Engineer: The surface our minibinder covers is a mostly helical face of a YlbF family regulator from Eubacteriales, with hydrophobic side chains flanked by charged ones.

The target sequence is: MIEEKIWQCVESLKEEDCYQDYLEASHALEQHAELLYEYKHQKEKYLEMKAYEKYQDLSSLRQQVLSLGKEVEALTDYQRYHQAKNALDVRLQALSDLIFDGLVQTNGGGNCAGHCGEI

The 77-residue starting binder is: SSEAERKRLVLRELGALIAALVGDPELLAEVEREVESDDEEEVERAERRLRATFRAFLRSSEGLERFFEIVDRRRGQ

The two are predicted to dock like this:
């Protein structure tokens, strides 16, 4: 079954450093939850209101978003999270490609269970 | 051919899985319609849609966490 092959690949992926690094970095970010929420909230507000920039002065909001962004990007925990997420994303995109190219293209003869880490 | 039938079966199974992951039953209905078409371009469109949907789901932090949680729950059953 296709689901069984996917589960085997996921179990193998969960044993890799990129997944463990992602979990650790995600947990570390919890101590910064208020800053991250404020940044996300103000950024979404700015982007929503930007459609009316011609009508309103958004310079104060823009500067607040920039300042919050600089604070977030300076966090070592955020930098580690971003690096871990990017590495995991690369592995997950490779998994997606293996599923579609390996299972759809080949007669299911591809074996990803023992080699998902080598994608 | 049997290869074309196999591709359609695989895409239907992936469609069911991915639609459940993202919570979009309309996606499944569209995929089922496309993979039953005699037109191979329709089948390829279904594949592209599922691939794009799955990639986007996995790139989100919420989708990523839900993916691992759901897979673990279904396997543990």
């Amino acid at each position: 079954m296709i689901e069984e092959k996917i589960w085997q690949c996921v179990e193998s992926l969960k044993e890799e450093d990129c997944y463990q690094d992602y979990l650790e970095a995600s947990h570390a970010l919890e101590q910064h939850a208020e800053l991250l929420y404020e940044y996300k909230h103000q950024k979404e507000k700015y982007l929503e209101m930007k459609a009316y920039e011609k009508y309103q002065d958004l310079s104060s909001l823009r500067q607040q978003v920039l300042s919050l962004g600089k604070e977030v990007e300076a966090l070592t925990d955020y930098q580690r999270y971003h690096q871990a997420k990017n590495a995991l994303d690369v592995r997950l995109q490779a998994l997606s490609d293996l599923i579609f190219d390996g299972l759809v293209q080949t007669n299911g003869g591809g074996n990803c269970a023992g080699h998902c880490g080598e994608i | 051919s049997s290869e074309a039938e196999r591709k359609r079966l695989v895409l239907r199974e992936l469609g069911a899985l991915i639609a459940a992951l993202v919570g979009d039953p309309e996606l499944l209905a569209e995929v089922e319609r496309e993979v039953e078409s005699d037109d191979e371009e329709e089948v390829e469109r279904a594949e592209r849609r599922l691939r794009a949907t799955f990639r986007a789901f996995l790139r989100s932090s919420e989708g990523l966490e839900r993916f691992f949680e759901i897979v673990d729950r279904r396997r543990g059953q």

How do they meet?

Analyst: Every structure and binding outcome here comes from computation, with nothing measured. Binder helix 1 lies against target I2, I99, F100 and V104. Helix 3 follows the target from L92 to V104, and helix 4 covers target W7, V10, K14 and Y19. Mutations are always in the binder, and each candidate is compared with the parent sequence, the best design up to that point.

Engineer: What does K7R+R55E+S61G do?

Analyst: It is predicted to strengthen binding and becomes the parent sequence. On helix 3, R55 forms a salt bridge with target D97. E55 faces that residue with a like charge, but keeps the hydrogen bond to target Q93 and adds one to S96, while binder R59 also bonds to Q93. Binder position 7 stays against target V104, and position 61 remains peripheral. The new hydrogen bonds may outweigh the repulsion, though no mutation can be credited separately.

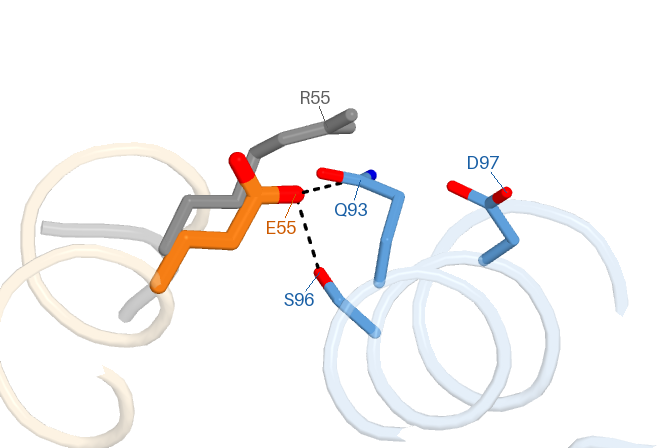
R55E beside target Q93, S96 and D97, with the old side chain gray, the new one orange and target residues blue. The close-ups each come from a single predicted structure, whose polar contacts are dashed; only those that persist from model to model count as bonds in the text.

Engineer: And D72L, on helix 4?

Analyst: Predicted binding is about the same, so the parent sequence stays. D72 pairs with target K14 but sits near the like-charged E11. Leucine replaces both interactions with nonpolar contact against target V10 and K14, perhaps an even trade.

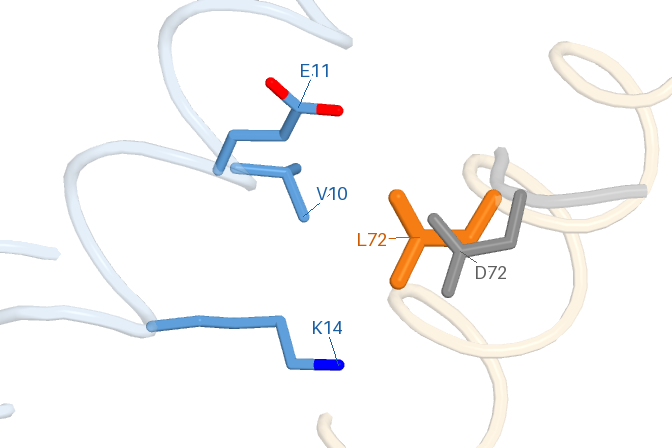
D72L with target V10, E11 and K14.

Engineer: What about V10A, on helix 1?

Analyst: This mutation is predicted to strengthen binding and is carried forward. Alanine touches target V104, just as valine does. Elsewhere, binder R59 gains a salt bridge to target D89, and binder R6 loses its hydrogen bond to the backbone of target L103. The smaller side chain may let the helices settle differently.

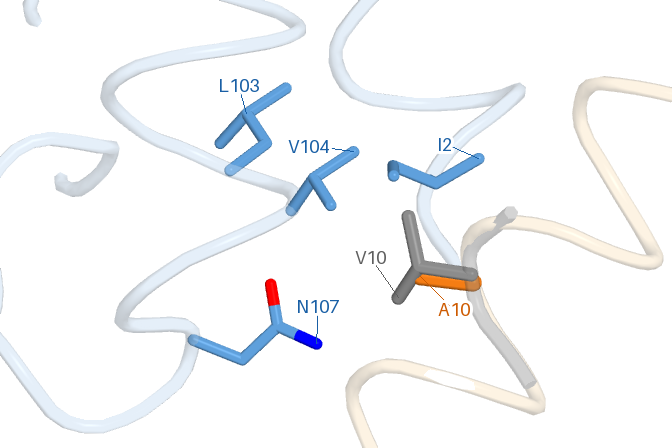
V10A among target I2, L103, V104 and N107.

Engineer: How does A10V+L58F fare?

Analyst: It is predicted to weaken binding greatly and is dropped. The restored valine touches target I2 as well as V104, and on helix 3 phenylalanine takes over leucine's contact with target L92. Undoing V10A probably costs something, and the ring may be too bulky, but their shares can't be separated.

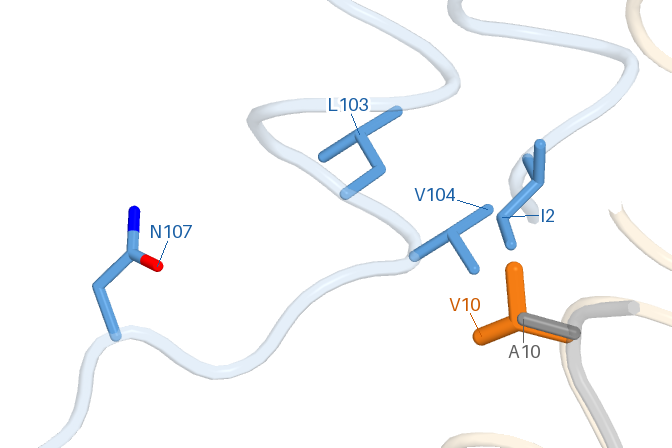
A10V with target I2, L103, V104 and N107.

Engineer: What happens with F57A+L58I, both on helix 3?

Analyst: The pair is predicted to strengthen binding, giving a new parent sequence. Position 57 has no stable target contact with either side chain, and isoleucine rests on target L92 as leucine does. Some contacts even disappear, including the salt bridge from binder R59 to target D89, so the contacts don't explain the gain.

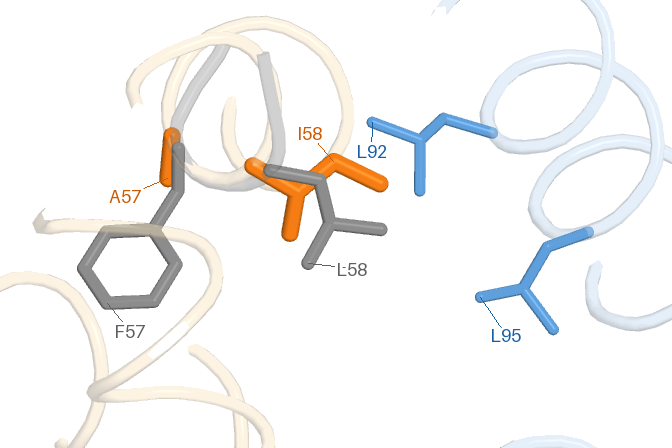
L58I and F57A with target L92 and L95.

Engineer: And A10V+L64G?

Analyst: Binding is predicted to weaken sharply, so neither is kept. On helix 4, L64 lies against target Y19 and L92, whereas glycine only grazes L92. Valine again adds contact with target I2. Glycine removes hydrophobic surface and tends to destabilize helices, a plausible cause, although the valine may contribute.

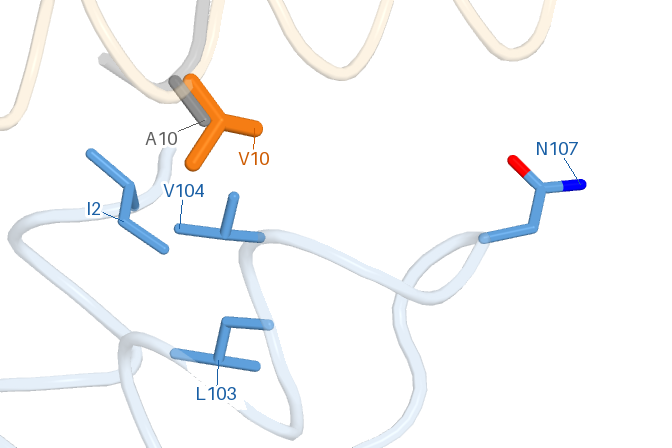
A10V near target I2, L103, V104 and N107.

Engineer: What does R75Y do, near the end of helix 4?

Analyst: It leaves predicted binding essentially unchanged and isn't adopted. Arginine forms a salt bridge with target E4 and leans on W7. Tyrosine gives up the bridge but touches target E3 as well as W7, which may compensate.

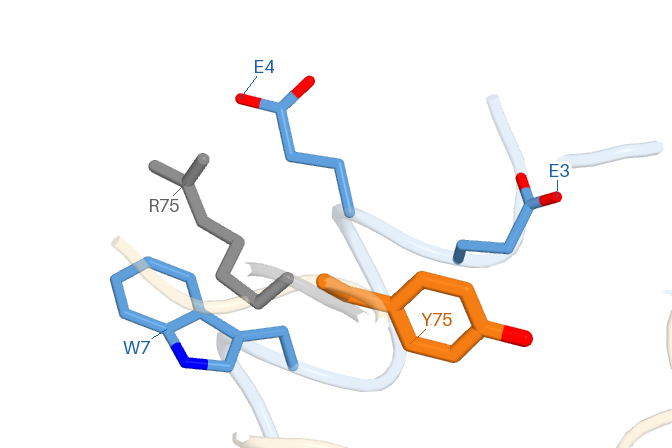
R75Y with target E3, E4 and W7.

Engineer: How about F54V, on helix 3?

Analyst: This candidate is predicted to weaken binding greatly and is discarded. The phenylalanine ring spans target S96, I99 and F100, while valine reaches only F100. Contacts on other helices go too, including binder A10 with target V104 and binder F67 with target I6. Since this is a single mutation, it suggests the ring helps seat the whole binder.

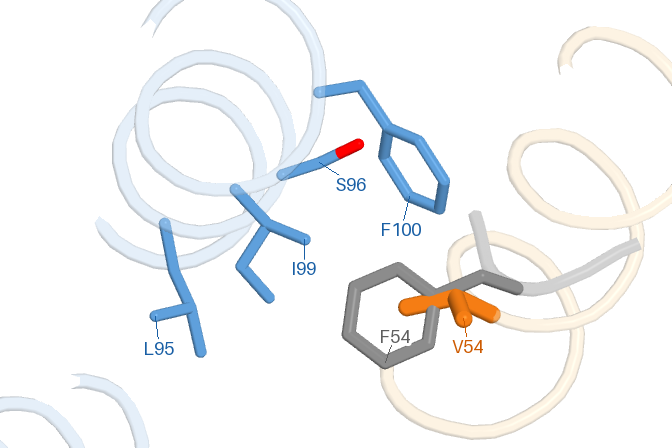
F54V with target L95, S96, I99 and F100.

Engineer: And R74Q, on helix 4?

Analyst: Binding is predicted to hold steady, and the parent sequence stands. Arginine's salt bridge with target E3 gives way to a glancing contact. That pair apparently adds little, as is common when water competes for the charges.

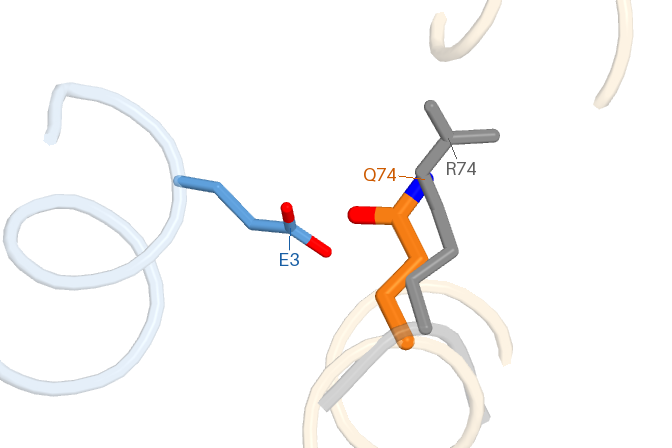
R74Q beside target E3.

Engineer: What comes of A4E+A10S+G61E?

Analyst: No real change in binding is predicted, so none is retained. Binder position 4 makes no lasting target contact either way. Serine keeps alanine's contact with target V104, consistent with a small residue fitting there. On helix 4, E61 rests against target Y22, which glycine hardly reaches, while binder E65 loses its hydrogen bond to target Y19.

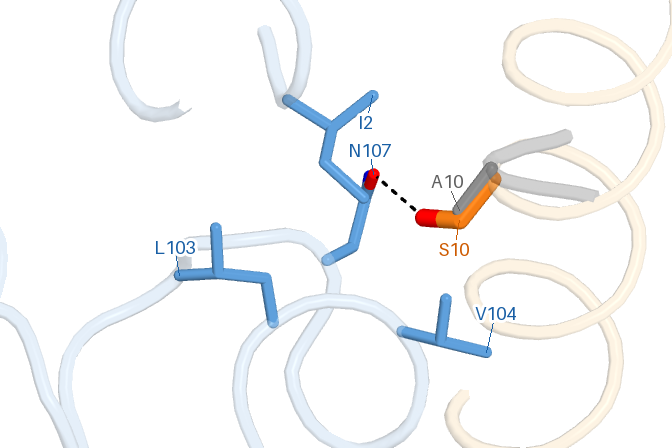
A10S with target I2, L103, V104 and N107.

Engineer: What about the charge reversal E13K, on helix 1?

Analyst: Predicted binding stays level, and the parent sequence keeps glutamate. E13 touches target I2, whereas lysine forms a salt bridge with target E3. Binder R74 loses its own bridge to that residue, so the target may simply be changing partners.

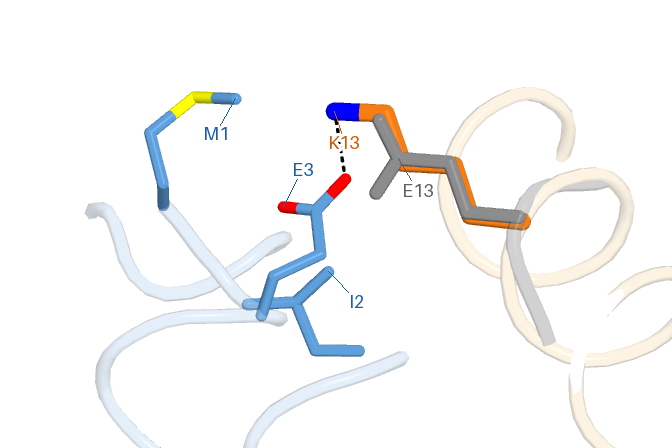
E13K with target M1, I2 and E3.

Engineer: And L14S+R51K?

Analyst: Together they are predicted to weaken binding and are set aside. On helix 1, L14 nestles against target I2, I99 and F100, but serine only brushes I99 and L103. On helix 3, R51 bridges to target D97 and D101; lysine keeps D97 and the contact with F100 but loses D101. Either the lost hydrophobic contact or the reduced charge pairing could be responsible.

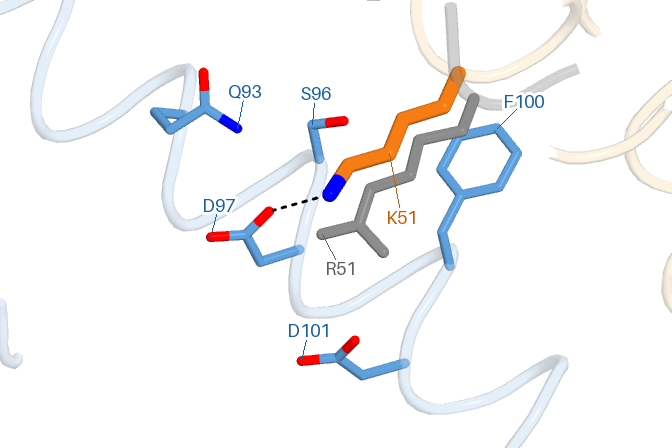
R51K with target Q93, S96, D97, F100 and D101.

Engineer: How does E3M+F68I+D72E compare?

Analyst: It is predicted to bind about as well as the parent sequence, which stays. On helix 4, isoleucine keeps phenylalanine's contacts with target V10, K14 and Y19 but misses L13. Like aspartate, E72 pairs with target K14 while lying near E11. Binder M3 skims target Q105, where glutamate has no stable contact. Position 68 seems to tolerate another hydrophobic shape, at least in this combination.

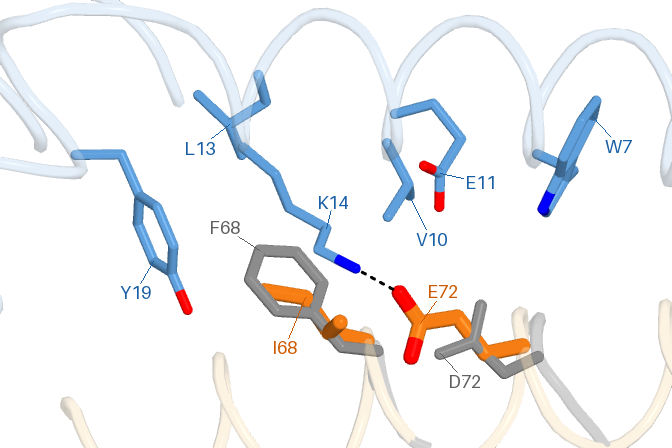
F68I and D72E with target W7, V10, E11, L13, K14 and Y19.

Engineer: What does R6E+E65M give?

Analyst: Little difference in predicted binding, so it isn't carried forward. On helix 1, E6 makes fuller contact with the target's loop residue N107 than arginine does. On helix 4, methionine swaps glutamate's hydrogen bond to target Y19 for nonpolar contact, and tyrosine can plausibly accommodate either.

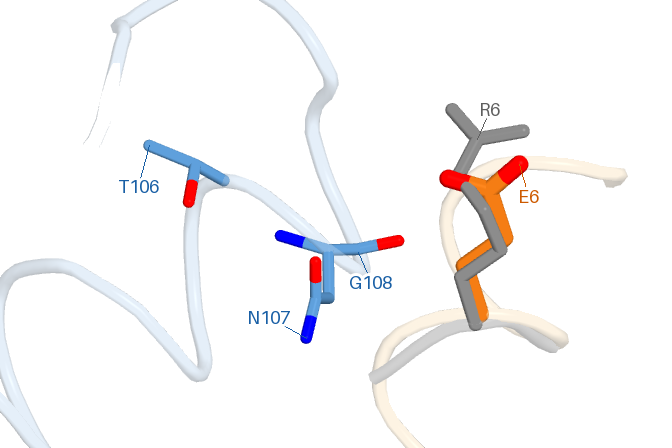
R6E with target T106, N107 and G108.

Engineer: And R6E alone?

Analyst: Binding is again predicted to be about the same, and the parent sequence remains. Both side chains only graze target N107, so charge here seems to matter little.

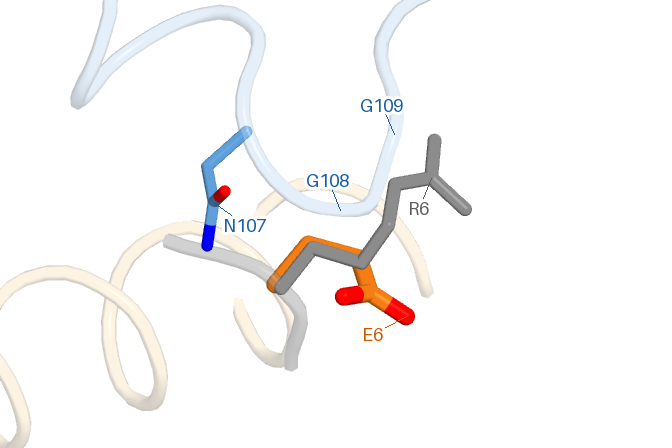
R6E with target N107, G108 and G109.

Engineer: What happens with R6W+R51Y+F54T?

Analyst: It is predicted to weaken binding severely and is rejected. The binder can't be placed reliably on the target, so its new contacts are unknown. Besides changing peripheral R6, it removes the charge that R51 offers target D97 and D101, and the ring that F54 lays across target S96, I99 and F100. F54V makes position 54 a likely contributor, though the others may share the blame.

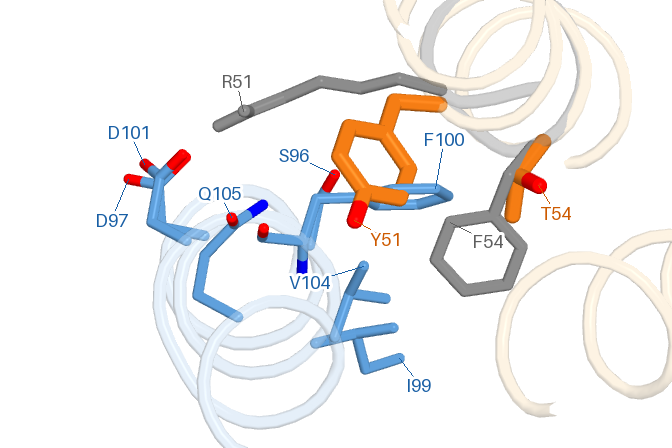
R51Y and F54T, laid onto the parent sequence's pose, with target S96, D97, I99, F100, D101, V104 and Q105.

Engineer: Which design is best overall?

Analyst: The one carrying K7R+V10A+R55E+F57A+L58I+S61G. That set is predicted to strengthen binding greatly over the start, with a confidently modelled interface.

Its sequence is: SSEAERRRLALRELGALIAALVGDPELLAEVEREVESDDEEEVERAERRLRATFEAAIRSGEGLERFFEIVDRRRGQ

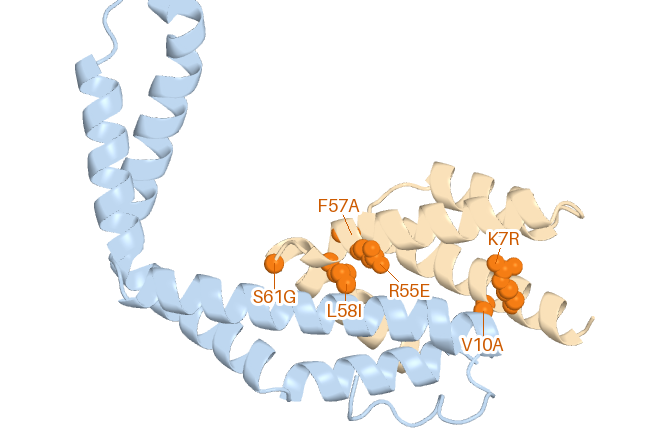
The whole final complex, with the target pale blue, the binder pale orange and side chains that differ from the start as orange spheres.

Engineer: So what does this target want from a binder?

Analyst: The predictions favor hydrophobic coverage around target I99 and F100, most clearly by a large ring at binder position 54, and a small residue such as alanine at position 10, facing target V104. Combined mutations suggest, less firmly, keeping binder L14 against target I99 and F100, binder I58 and L64 against target L92, and binder R51 paired with target D97 and D101. The favored design also has binder E55 and R59 hydrogen bonding to target Q93, and a hydrophobic residue at position 68 over target V10 and Y19.

The substitutions at binder positions 6, 13, 72, 74 and 75 make little predicted difference, so a peripheral salt bridge alone is a poor guide. The predictions argue against shrinking F54, and against combinations that put glycine at 64, serine at 14, or valine at 10 with phenylalanine at 58.